# Changing a minibinder against peptidyl-tRNA hydrolase

The site on peptidyl-tRNA hydrolase posed a mixed chemical problem. Its helices and strands presented largely nonpolar side chains, while its loops offered backbone groups, an arginine and aromatic rings. A helical minibinder of 74 residues had to cover the greasy surface while accommodating the polar groups beside it.

Target sequence: MTRESNPDKLYIAVRADIAPGLQTAQACHAAFQFYHEHPELTREWIRTSNFIVIVNVENEEQLITLATDARLGEGLAVSMVNEPDLGDEYTAIAIEAGETASALCASFPLCLRNAFTY

Starting binder: MSEKELIRDYEDTLALLKILAEQTGDPELTDIYQQVKSDIEEAKKAKSGEEFSLIANRTLQKMIRFMLIYMVRN

This is the structural model for those sequences.
């Protein structure tokens, strides 16, 4: 089965069960860690697309499941942010850009969707 | 964290983006800076938490894009 190429989006997934300010900080950390760990993939993405999608997952368990599916199930590069101030829990991930990442993340809401009420 | 606190954090980041765009003279970074600046003003005028969240997400995407481009090129 042949996969078709589309504009590649870098996906960042962040836990919704942490404070909104921390969610934004952890999204940044995931992106920077992805550049640190996968600099050539980052440079290629910048040249070809530079689109980013930031989504929420519910909690650490869902985050780890997504990371595992992406890395072990699909063979994608994944960077995972660990936060010592939260008992060394994982808080955010960045996933190698491509259609597979888009498919894995399709059902998740955009980050911060329900973080603010009036 | 309140919307006002998030806006303050975003404005602090915006100030840094301005400095980096000016220092590099990179027109792509200058363009993104202007888009982030516009997004922050739009977020201040949001009429619901849902609208604010969509703008805040879009703003964050651009700030991350700026920093990755900056880091790769400099």

All structures were predicted, and all outcomes came from comparing modelled interfaces rather than from measurement. Each mutant was made from, and judged against, the best design so far. Below, "position" always refers to the binder.

## A to V at position 56

This alanine in the binder's third helix only grazed target L112. With valine, the design was predicted to bind more weakly and was set aside. Valine gained no contact, and its branched side chain may have suited this helical spot less well.

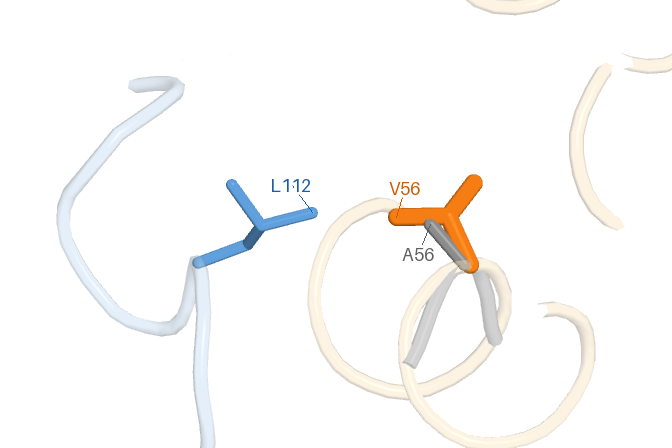
A to V at position 56, with the old side chain gray, the new one orange and target L112 blue. Throughout, dashed lines are the polar contacts of just the one model drawn; the text counts only contacts that most of the models share.

## L to Y at position 54 and R to M at position 65

The leucine brushed target L110, and the arginine lay against target N50. Predicted affinity hardly moved, so neither change was kept. Tyrosine made fuller contact with L110 and methionine still met N50, without evident net benefit.

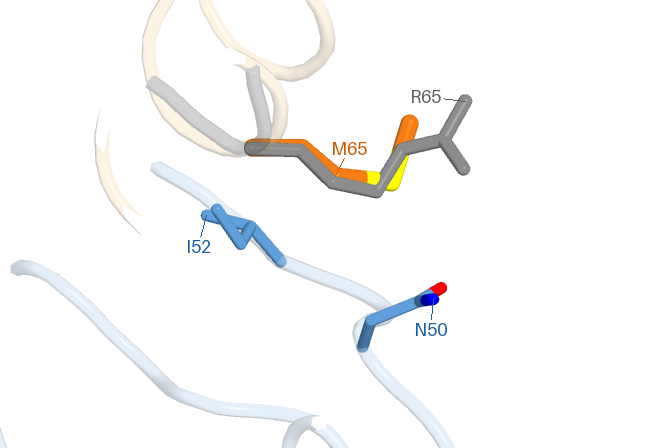
R to M at position 65, beside target N50 and I52.

## S to Q at position 53 and Q to V at position 61

The serine hydrogen-bonded to the backbone of target L112 and touched R113, while binder Q61 met target I52 and I54. The pair was computed to be unfavorable and was dropped. The new glutamine reached target L112, R113, F116 and the N114 backbone, and valine retained both isoleucines, so the contacts did not explain the loss.

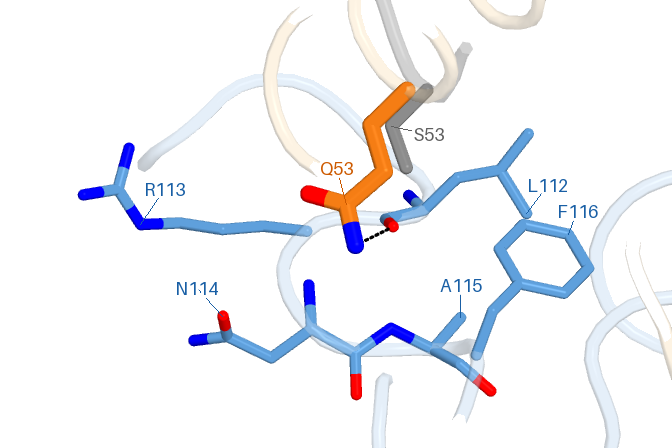
S to Q at position 53, along target residues L112 through F116.

## A to Y at position 56 and L to I at position 60

The alanine skimmed target L112, and the leucine rested on target T24 and I54. This mutant was expected to be a much weaker binder and was discarded. Tyrosine pressed against T24 and L112, and isoleucine kept leucine's partners. Crowding near T24 was plausible, though either change could have been responsible.

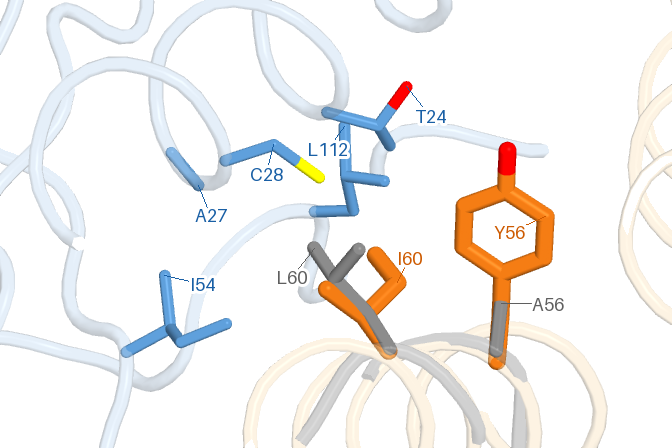
A to Y at position 56 and L to I at position 60, near target T24, I54 and L112.

## E to P at position 3 and M to F at position 67

The glutamate touched target F116 and Y118, hydrogen-bonding to the latter, and the methionine met target F32. The mutant was predicted to bind more tightly and became the best design so far. Both new residues kept those neighbors, although the hydrogen bond disappeared, and binder I64 gained target I12. Proline may have suited the start of the first helix, or phenylalanine its aromatic partner.

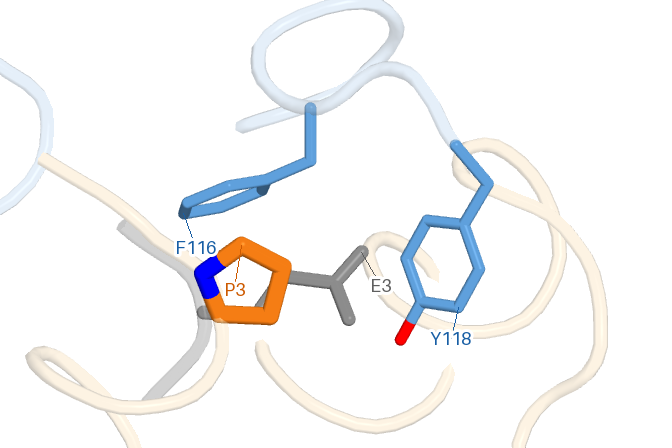
E to P at position 3, beside target F116 and Y118.

## A to L at position 56 and I to L at position 64

The alanine scarcely reached target L112, whereas the isoleucine nestled among target I12, A27, C28 and I52. These changes were expected to reduce affinity sharply and were abandoned. Binder L56 found no stable partner, and binder L64 lost I12 and I52, suggesting that shape mattered even between isomers.

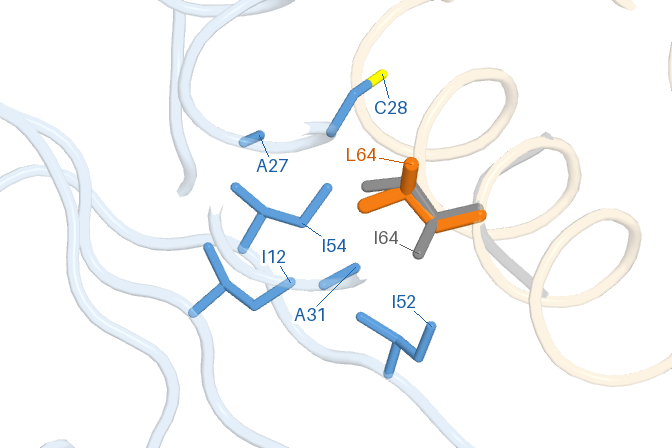
I to L at position 64, among target I12, A27, C28 and I52.

## Y to R at position 10

This first-helix tyrosine lightly touched target T24 and L112. Arginine was computed to be strongly unfavorable, so tyrosine stayed. A hydrogen bond to T24 formed, but perhaps could not repay losing the ring and placing a charge near nonpolar surface.

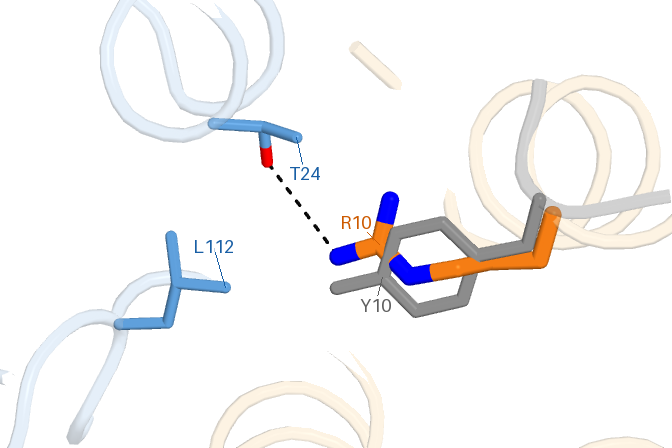
Y to R at position 10, near target T24 and L112.

## S to G at position 53

The serine lay against target L112 and R113, hydrogen-bonding to the L112 backbone. Glycine was expected to enhance affinity and was carried forward. It made only glancing contacts itself, but binder E50 and L54 now met target R113, with E50 forming a salt bridge. Removing the side chain may have let the target loop settle against the helix.

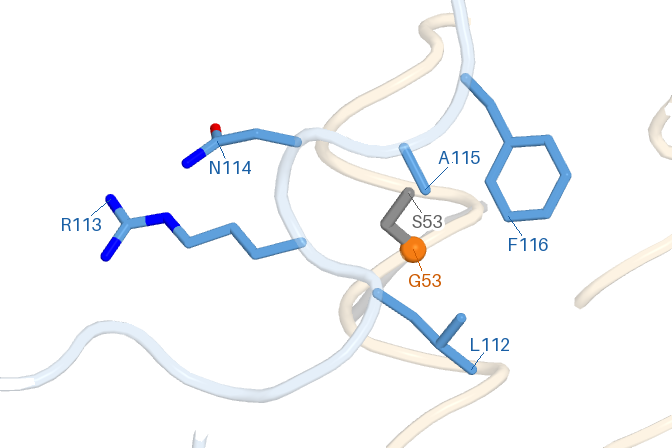
S to G at position 53, along target residues L112 through F116.

## L to I at position 6 and F to A at position 52

Both original residues touched target F116, and the phenylalanine also met target Y118. The mutant was predicted to bind about equally well and was not adopted. Alanine lost F116, while isoleucine added target P20 and binder M1 gained hydrogen bonds to target T117, so gains may have offset losses.

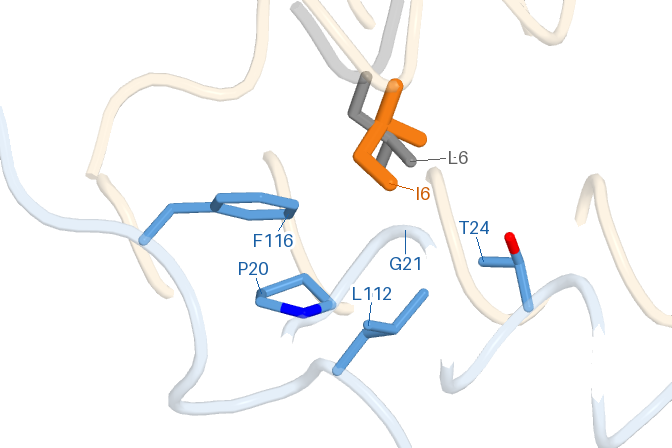
L to I at position 6, near target P20 and F116.

## A to L at position 43 and Q to E at position 61

The second-helix alanine grazed target Y118, and the glutamine lay across target I52 and I54. Computed to be roughly neutral, the pair was left behind. Contacts were unchanged, consistent with glutamate's resemblance to glutamine in shape.

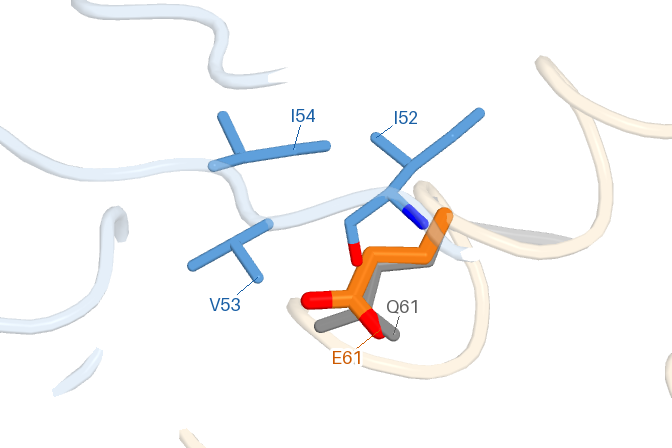
Q to E at position 61, beside target I52, V53 and I54.

## L to Y at position 60 and I to F at position 69

The leucine contacted target T24 and I54, and the isoleucine target I46. This mutant was predicted to bind far more weakly and was rejected. Tyrosine hydrogen-bonded to the T24 backbone and traded I54 for target C28, while phenylalanine kept I46. Binder I64 lost target I12 and binder V72 lost target R43, suggesting that added bulk displaced the helix.

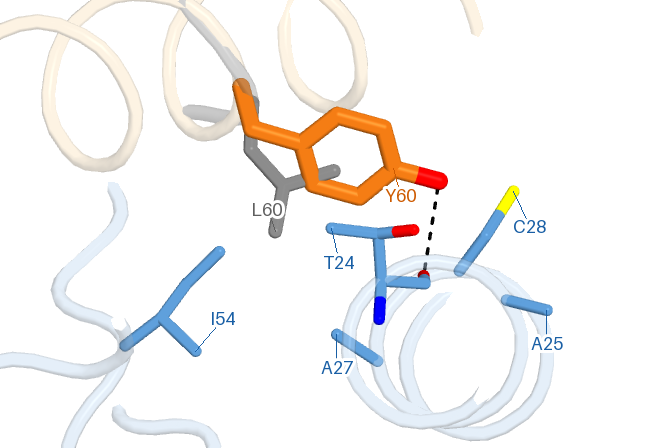
L to Y at position 60, near target T24, C28 and I54.

## A to E at position 46 and L to K at position 54

The alanine, in a loop, brushed target Y118, and the leucine leaned on target R113. Together the changes were expected to reduce affinity, and neither was retained. Glutamate gained a backbone hydrogen bond with Y118 and lysine still touched R113, but binder E50 lost its packing there. Lysine's positive charge may have disturbed the arginine.

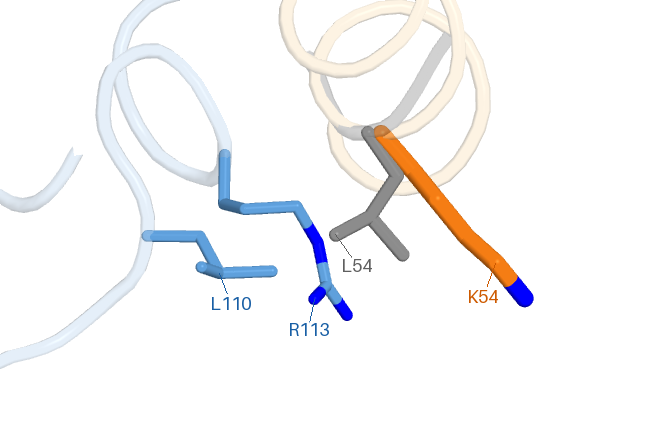
L to K at position 54, beside target L110 and R113.

## M to I at position 63

This third-helix methionine had no persistent target contact. Expected affinity was essentially unchanged, and methionine remained. Isoleucine found no partner either, which probably explained the indifference.

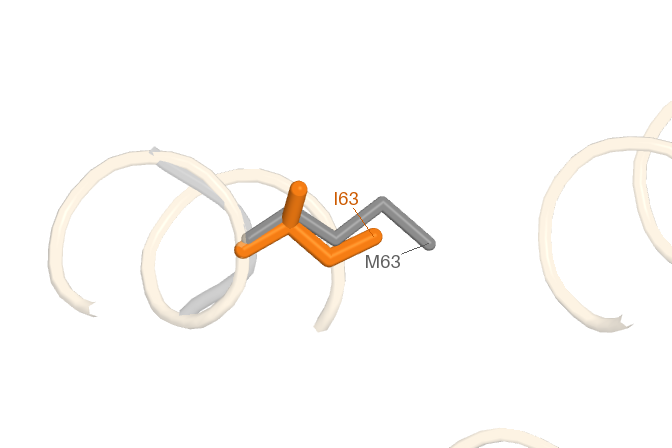
M to I at position 63, with no target residue near enough to draw.

## I to F at position 64 and L to F at position 68

The isoleucine sat among target I12, A27, C28 and I52, and the leucine against target A31 and W45. The result was expected to be a weaker binder and was dropped. Both rings reached additional residues, but binder I69 lost target I46, and binder V72 lost target Y35 and R43. The rings may have propped the helix end away.

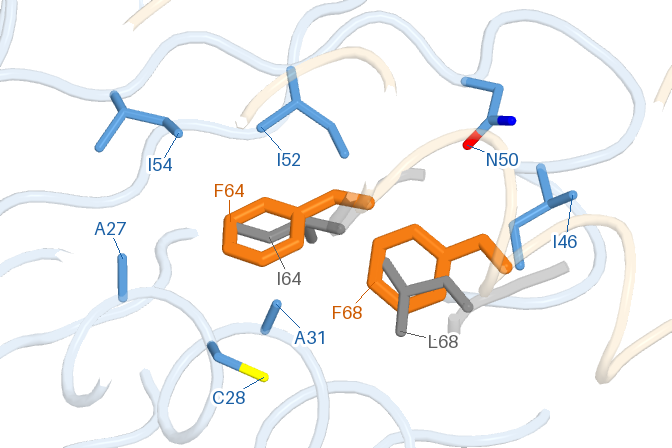
I to F at position 64 and L to F at position 68, near target A27, C28, A31, I46 and I52.

## M to S at position 1 and R to K at position 65

The methionine covered target P20 and G21, and the arginine met target N50. The pair was computed to be favorable and joined the best design so far. Serine kept P20 and hydrogen-bonded to the G21 backbone, while lysine added a hydrogen bond to N50. Either bond might have supplied the gain.

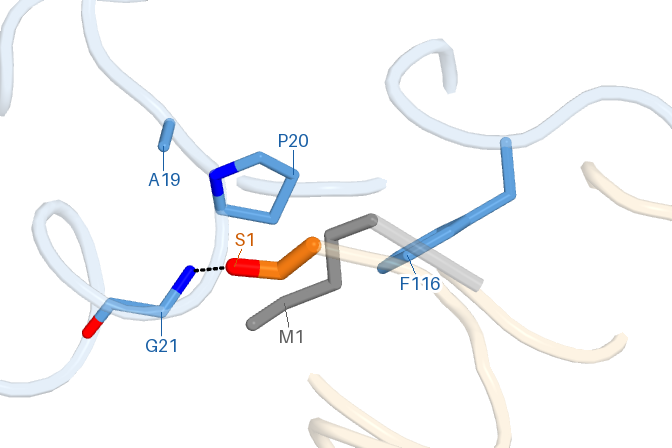
M to S at position 1, near target P20 and G21.

## S to N at position 1 and K to M at position 47

The serine touched target P20 and bonded to the G21 backbone, while the loop lysine skimmed target Y118. Predicted binding stayed about level, so the changes were not kept. Both replacements reproduced the earlier contacts, which likely accounted for the tie.

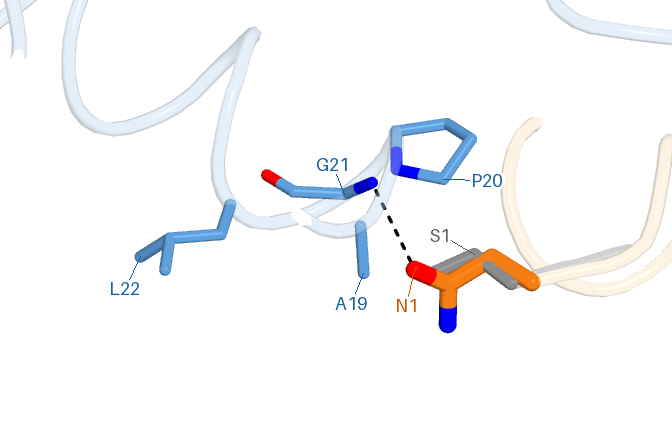
S to N at position 1, beside target A19, P20, G21 and L22.

## The final design and what the predictions favored

The best design overall carried M to S at position 1, E to P at position 3, S to G at position 53, R to K at position 65 and M to F at position 67. It was predicted to bind far more tightly than the start, with a confidently modelled interface.

Final binder: SSPKELIRDYEDTLALLKILAEQTGDPELTDIYQQVKSDIEEAKKAKSGEEFGLIANRTLQKMIKFFLIYMVRN

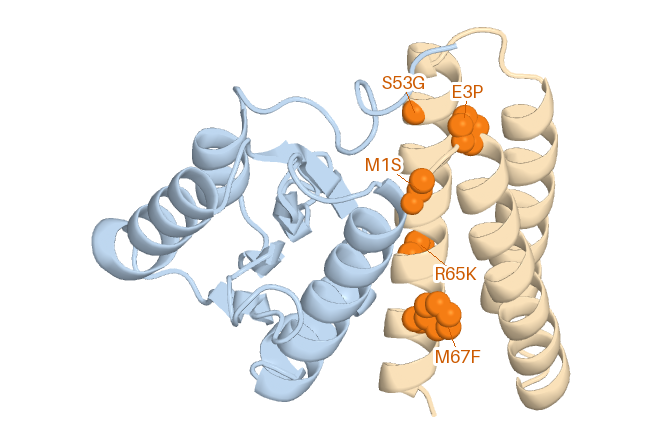
The final complex, with the target pale blue, the binder pale orange and side chains differing from the start as orange spheres.

The predictions favored a third helix with a closely fitted nonpolar face. Binder L60, I64 and L68 formed its center, and F67, I69, M71 and V72 extended it over target F32, Y35 and I46. Binder N57 hydrogen-bonded to the target backbone at I54 and C111. Nearby, binder P3, L6 and F52 covered the patch formed by target F116 and Y118, and position 10 preferred tyrosine to arginine.

Beside the target loop around L112, small residues were favored: alanine at position 56 and glycine at position 53, with binder E50 pairing with target R113. Hydrogen-bonding side chains appeared to suit positions 1 and 65, although glycine was the only retained change tested alone.

The predictions argued against enlarging position 56 and, on evidence from paired changes only, against reshaping positions 60 and 64, placing aromatic rings at 60, 64 or 68, or putting positive charge beside target R113. They favored side chains that fitted without costing their neighbors contact.